A PDZ domain poses a mixed chemical problem: a binder must cover nonpolar side chains, pair with exposed backbone and accommodate charges of both signs, all on a small surface. Here the target is a PDZ domain-containing protein from Gammaproteobacteria, and the binder is a nanobody. All structures and binding outcomes below are computed, not measured.

Target sequence: PRENPVVSALGLQLSGVTAELRQRYRLRDDARGVIVTQVDPNSRAAERRVQAGDVILEVQNEAVNSPAEVTRRIDALKAEGRN

Starting nanobody: QVQLVESGGGLVQAGGSLRLSCAASGRTFSIRQMGWFRQAQGKEREFVATIILIFGFIYYTNSVKGRFTISRDDATNTVYLQMNSLKPEDTAIYYCAADGSRYYSSTMSISGVDYWGQGTQVTVSS

Numbering runs sequentially along each chain, without an antibody scheme. Edited residues always belong to the binder, and each variant is built on the best design so far, initially the starting nanobody.

The first variant combines Leu53→Ala and Arg102→Leu. Leu53, in CDR2, grazes target Arg48. Arg102, in CDR3, lies against target Asp54 and hydrogen-bonds to the backbone of target Tyr25, Gly53 and Val55. The predicted grip loosens greatly, and no reliable pose emerges. Leucine cannot make arginine's side-chain hydrogen bonds, a plausible cost, although the edits are not separated.

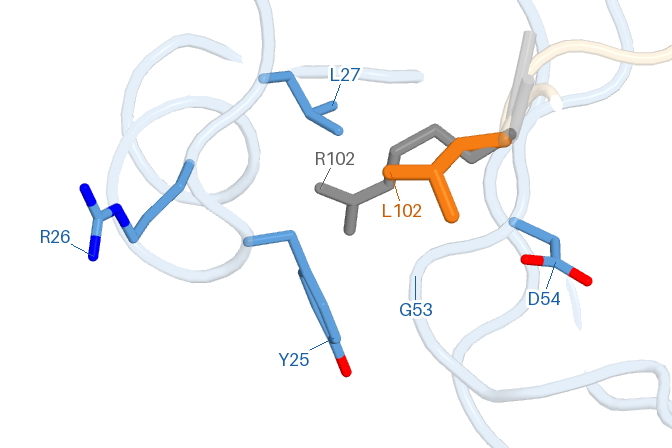
Arg102→Leu near target Tyr25, Gly53 and Asp54, with the old side chain gray, the new one orange and target residues blue. These views use one predicted model apiece and draw its polar contacts as dashes; only those that persist from model to model count as bonds in the text.

Phe55→Trp and Tyr103→Trp enlarge two aromatic residues. Phe55, in CDR2, rests on target Leu12 and Ile56, while Tyr103, in CDR3, contacts target Arg28, Val55 and Leu57. The computed result is a large setback, with no dependable placement of the binder. An indole may be too bulky at either site.

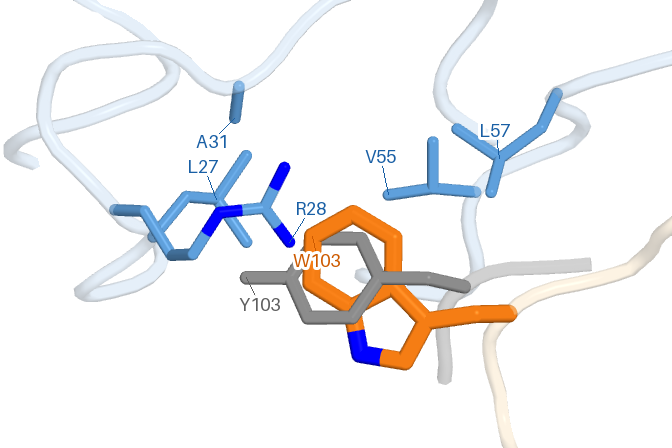
Tyr103→Trp near target Arg28, Val55 and Leu57.

Next come Ile54→Phe, Arg102→Val and Tyr103→Thr. Ile54, in CDR2, touches target Val50; the other two meet the target around Asp54 and Val55. Predicted affinity falls. The pose shifts, and Phe54 adds target Leu10, Arg44, Ala45 and Arg48, but Val102 and Thr103 scarcely reach the surface. The extra packing apparently fails to repay what CDR3 gives up.

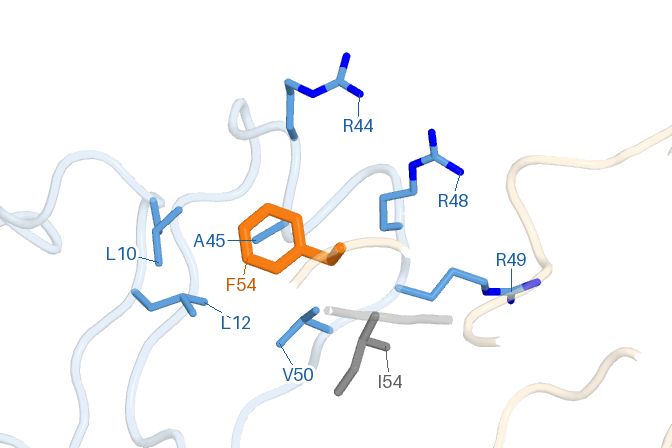
Ile54→Phe among target Leu10, Arg44, Ala45, Arg48 and Val50.

Phe55→Glu and Ser106→Arg introduce charges. Phe55 covers target Leu12 and Ile56, and Ser106, in CDR3, hydrogen-bonds to target Glu58. Modelled association is strongly disfavored relative to the best design so far, and the pose is uncertain. Burying a carboxylate among nonpolar groups is probably costly, and arginine may also crowd the serine's site.

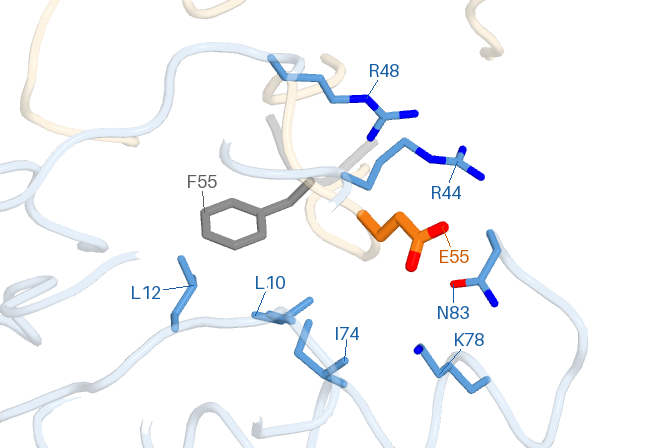
Phe55→Glu near target Leu10, Leu12 and Ile74.

Arg32→Tyr is paired with Gly56→Leu. Binder Arg32, in CDR1, forms a salt bridge with target Asp54 and a hydrogen bond with target Gln51; Gly56, in CDR2, has no steady contact. The predicted interaction is much weaker. Tyr32 holds nothing consistently, and Leu56 only brushes target Arg44 and Arg82. The lost charge pair is a likely cause, though replacing glycine could also strain the loop.

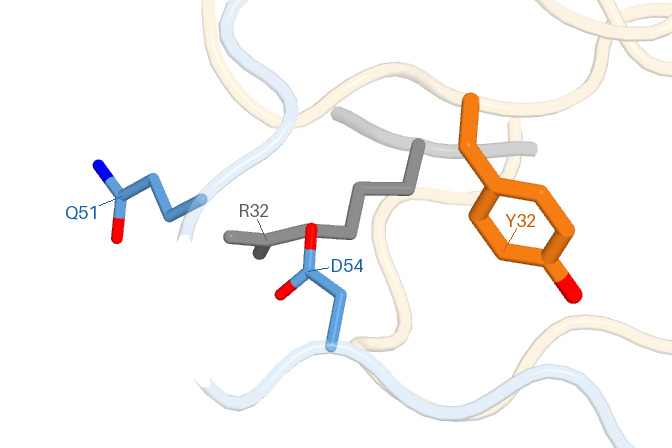
Arg32→Tyr near target Gln51 and Asp54.

Another variant carries Phe29→Tyr, Ile54→Phe and Tyr104→Trp. Phe29, in CDR1, lies on target Arg49, and Ile54 on target Val50. Tyr104, in CDR3, contacts target Asp54 and Ile56 and pairs its backbone with target Val55, Leu57 and Glu58. The modelled grip stays about as it was, so the edits are not kept. Tyr29 retains its contact and Phe54 spreads further. Trp104 loses the hydrogen bonds to target Asp54 and Glu58 but adds Val50, so gains and losses may cancel.

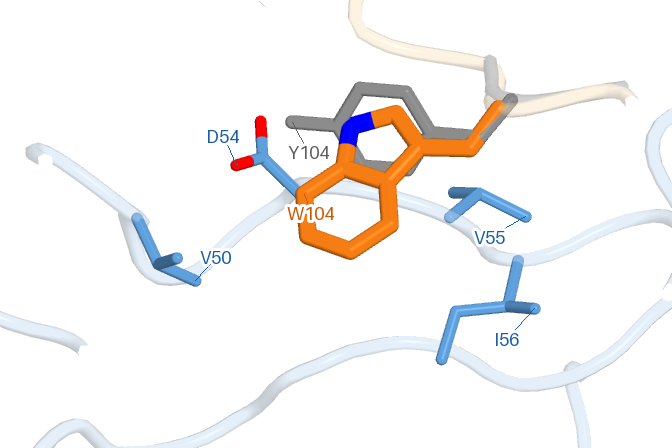
Tyr104→Trp beside target Val50, Asp54 and Ile56.

Tyr103→Phe and Tyr104→Asn alter neighbors that lie along the target from Asp54 to Glu58. The prediction is a severe setback, without a trustworthy pose. Phenylalanine removes only a hydroxyl, whereas asparagine removes the ring covering target Ile56, making position 104 the likelier cause.

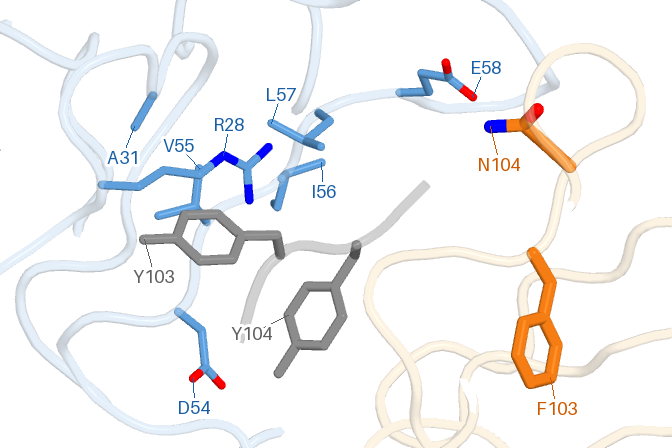
Tyr103→Phe and Tyr104→Asn, laid onto the earlier pose, near target Arg28, Asp54, Ile56 and Leu57.

In CDR1, Phe29→Ser replaces the ring on target Arg49, and Gln33→Ser shortens a residue with no steady contact. Predicted affinity is at parity, and neither edit is retained. Ser29 still touches target Arg49 and Ser33 remains uninvolved, suggesting that the ring contributes little.

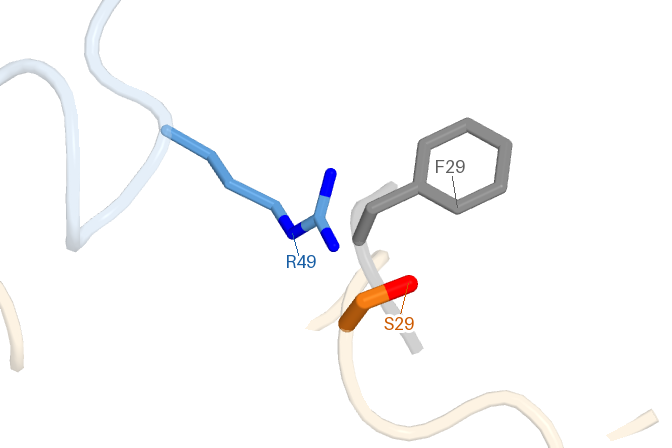
Phe29→Ser beside target Arg49.

Arg102→Tyr and Tyr104→His change two residues that both contact target Asp54. Computed association is heavily disfavored, and the binder finds no convincing position. Removing a positive charge near the aspartate while shrinking the ring over target Ile56 may undermine both kinds of contact.

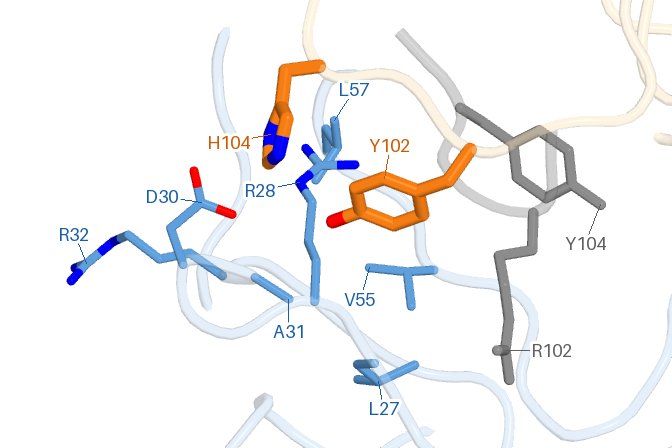
Arg102→Tyr and Tyr104→His, laid onto the earlier pose, near target Arg28, Val55 and Leu57.

Tyr59→Arg and Thr107→Arg come next. Tyr59, in CDR2, rests on target Asn61, and Thr107, in CDR3, has no steady partner. The predicted interaction is stronger, and this becomes the best design so far. Arg59 keeps the contact, Arg107 hydrogen-bonds to the same asparagine, and binder Ser105 gains a hydrogen bond to target Glu58. Long, positive side chains plausibly suit this polar, acidic edge.

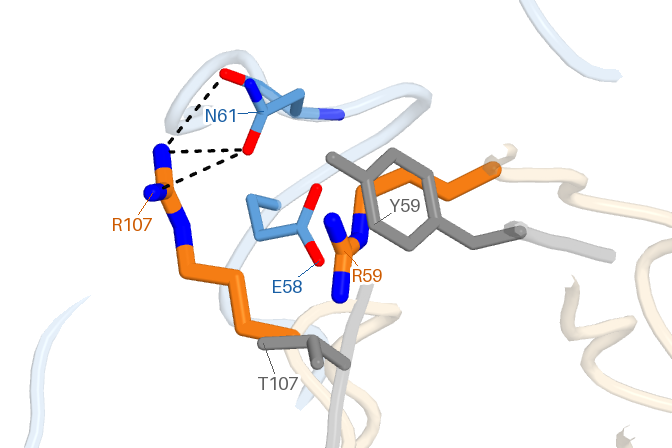
Tyr59→Arg and Thr107→Arg near target Glu58 and Asn61.

The binder is then altered by Leu53→Arg and Arg59→Tyr, at residues lying on target Arg48 and Asn61, respectively. Its predicted grip loosens. The restored Tyr59 hydrogen-bonds to target Asn61, but Arg53, still against target Arg48, brings its charge close to target Arg49. Repulsion is a reasonable explanation.

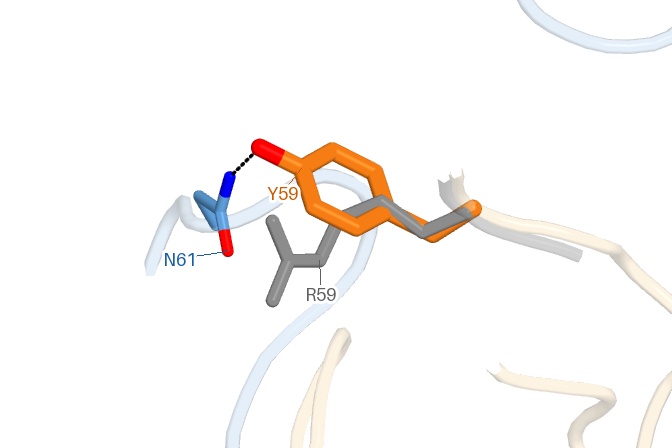
Arg59→Tyr beside target Asn61, with the earlier binder laid onto the new pose.

Arg59→Tyr returns alongside Gln33→Thr and Ser105→Arg. Arg59 touches target Asn61, Gln33 has no steady contact, and Ser105 meets target Leu57 and Glu58. The prediction is an improvement, and all three edits are carried forward. Arg105 forms a salt bridge with target Glu58 despite nearby target Arg28 and Arg32. Tyr59 packs against target Gln60 and hydrogen-bonds to Asn61, while Thr33 stays uninvolved. The salt bridge may help, and tyrosine's presence here points to Arg53 as the previous variant's liability.

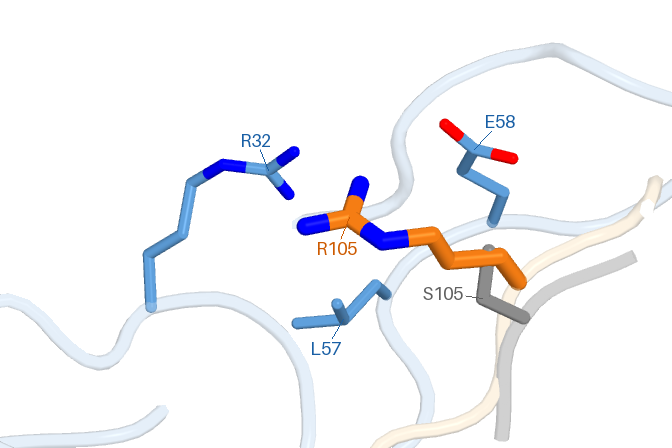
Ser105→Arg near target Arg32, Leu57 and Glu58.

Phe55→Tyr, Phe57→Ile and Arg105→Ser are tested together. Phe55 covers target Leu12, Val50 and Ile56; Phe57, also in CDR2, covers target Val59, Ile74 and Leu77; and Arg105 pairs with target Glu58. Predicted affinity drops sharply. Tyr55 touches only target Leu10 and Leu12, Ile57 only target Ile74, and the salt bridge is gone. Poorer coverage of the nonpolar surface probably compounds the lost charge pair.

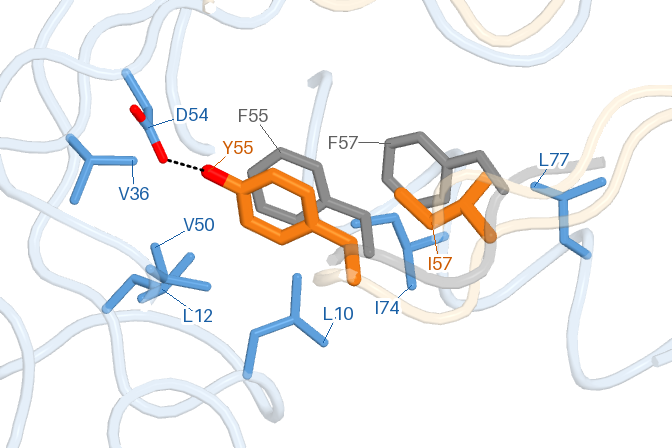
Phe55→Tyr and Phe57→Ile near target Leu10, Leu12, Ile74 and Leu77.

Phe57→Pro removes the ring on target Val59, Ile74 and Leu77, and Arg107→Tyr replaces a residue that now only skims target Glu58 and Asn61. Modelled association is disfavored relative to the best design so far. Neither new residue makes steady contact. Proline likely leaves the nonpolar patch uncovered and may also reshape CDR2.

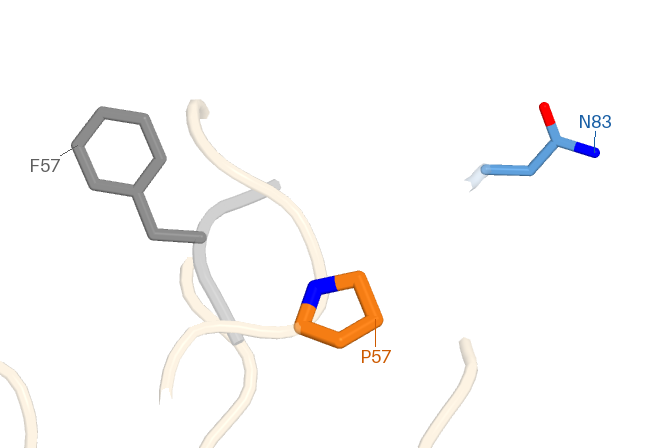
Phe57→Pro with target Asn83, the earlier binder laid onto the new pose.

The next edits are Phe29→Leu, Ile54→Asp and Arg102→Ser. Phe29 touches target Arg49, Ile54 touches target Arg48 and Val50, and Arg102 now forms a salt bridge with target Asp54. The computed interaction is weaker. Leu29 keeps its contact and Ser102 its backbone pairing, but the salt bridge disappears, and the binder's new aspartate approaches the target's Asp54. Both electrostatic changes could contribute.

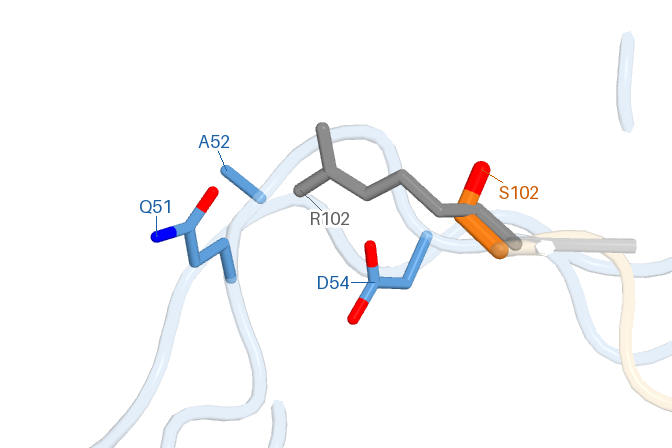
Arg102→Ser near target Gln51, Ala52 and Asp54.

Tyr103→Asn is combined with Met108→Leu. Tyr103 contacts target Arg28, Val55 and Leu57, while Met108, in CDR3, has no steady partner. The predicted grip tightens, giving a new best design so far. Asn103 touches only target Leu57 and Leu108 remains off the interface, so their own contacts do not explain the gain. Binder Ile54 regains target Arg44 and Ala45, and Phe55 regains target Ile74, perhaps reflecting better seating of CDR2.

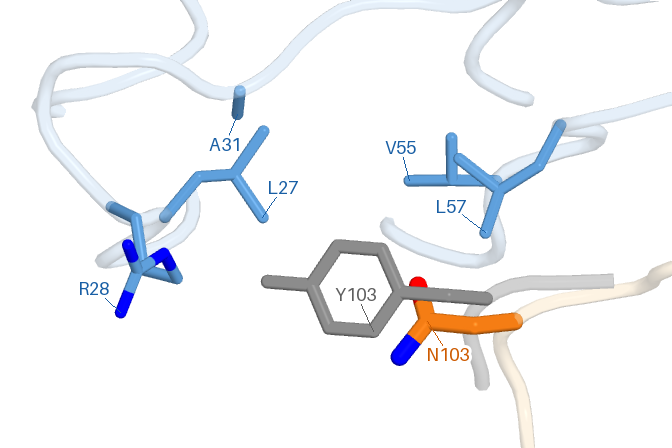
Tyr103→Asn near target Arg28, Val55 and Leu57.

Phe55→Tyr is tried with Tyr104→Ile. Phe55 now sits among target Leu10, Leu12, Ile56 and Ile74, and Tyr104 covers target Ile56 while hydrogen-bonding to Asp54. The modelled outcome is a large setback, with no reliable pose. A hydroxyl may be unwelcome in the nonpolar pocket, and isoleucine offers neither tyrosine's flat face nor its side-chain hydrogen bond.

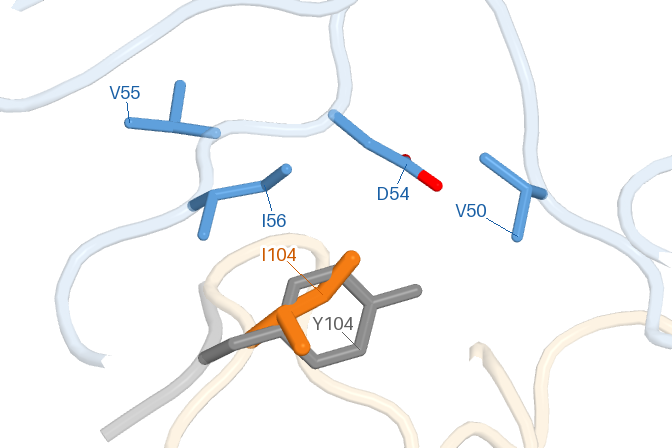
Tyr104→Ile near target Val50, Asp54 and Ile56.

Phe29→Gly, Arg32→Pro and Tyr59→Glu replace the binder's contacts with target Arg49, Asp54 and Gln60–Asn61, respectively. Predicted affinity suffers a large loss. None of the new residues holds a steady contact. The missing salt bridge probably matters, while glycine and proline may disturb CDR1 and glutamate may be repelled by the acidic edge.

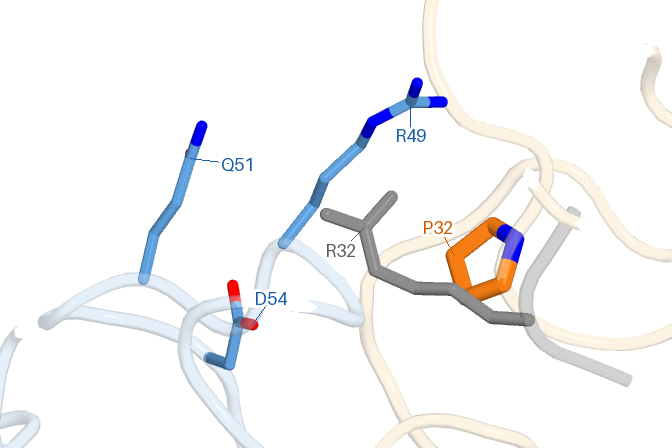
Arg32→Pro near target Arg49, Gln51 and Asp54.

The best design overall is the variant that introduced Tyr103→Asn and Met108→Leu, which also inherits Gln33→Thr, Ser105→Arg and Thr107→Arg. It is predicted to bind far better than the start, with a confidently modelled interface.

Final nanobody: QVQLVESGGGLVQAGGSLRLSCAASGRTFSIRTMGWFRQAQGKEREFVATIILIFGFIYYTNSVKGRFTISRDDATNTVYLQMNSLKPEDTAIYYCAADGSRNYRSRLSISGVDYWGQGTQVTVSS

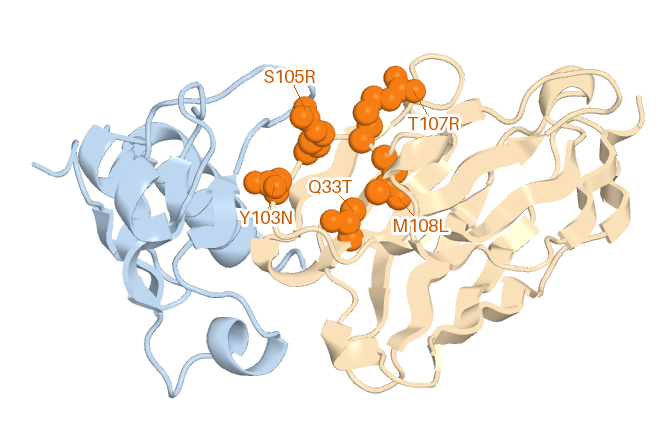
The final complex, with the target pale blue, the binder pale orange and side chains that differ from the start as orange spheres.

Since edits always come in groups, preferences at single positions remain inferences. The predictions favor phenylalanine at binder positions 55 and 57, covering the nonpolar surface of target Leu10, Leu12, Ile56, Val59, Ile74 and Leu77, with an uncharged, nonpolar neighbor at 54. They favor CDR3 backbone pairing along target Val55 to Glu58, with a large aromatic residue at 104 and serine retained at 106. Around this core, they favor binder arginines at 32 and 102 for target Asp54 and at 105 for target Glu58, with Tyr59 against target Asn61 and framework Asp74 facing target Arg44 and Arg48.

Binder position 29 tolerates several side chains, and 103 needs no ring. The changes to avoid, by these predictions, are polar or resized replacements for the two phenylalanines, smaller residues at 104, loss of the arginines facing target Asp54, positive charge at 53 and negative charge at 54.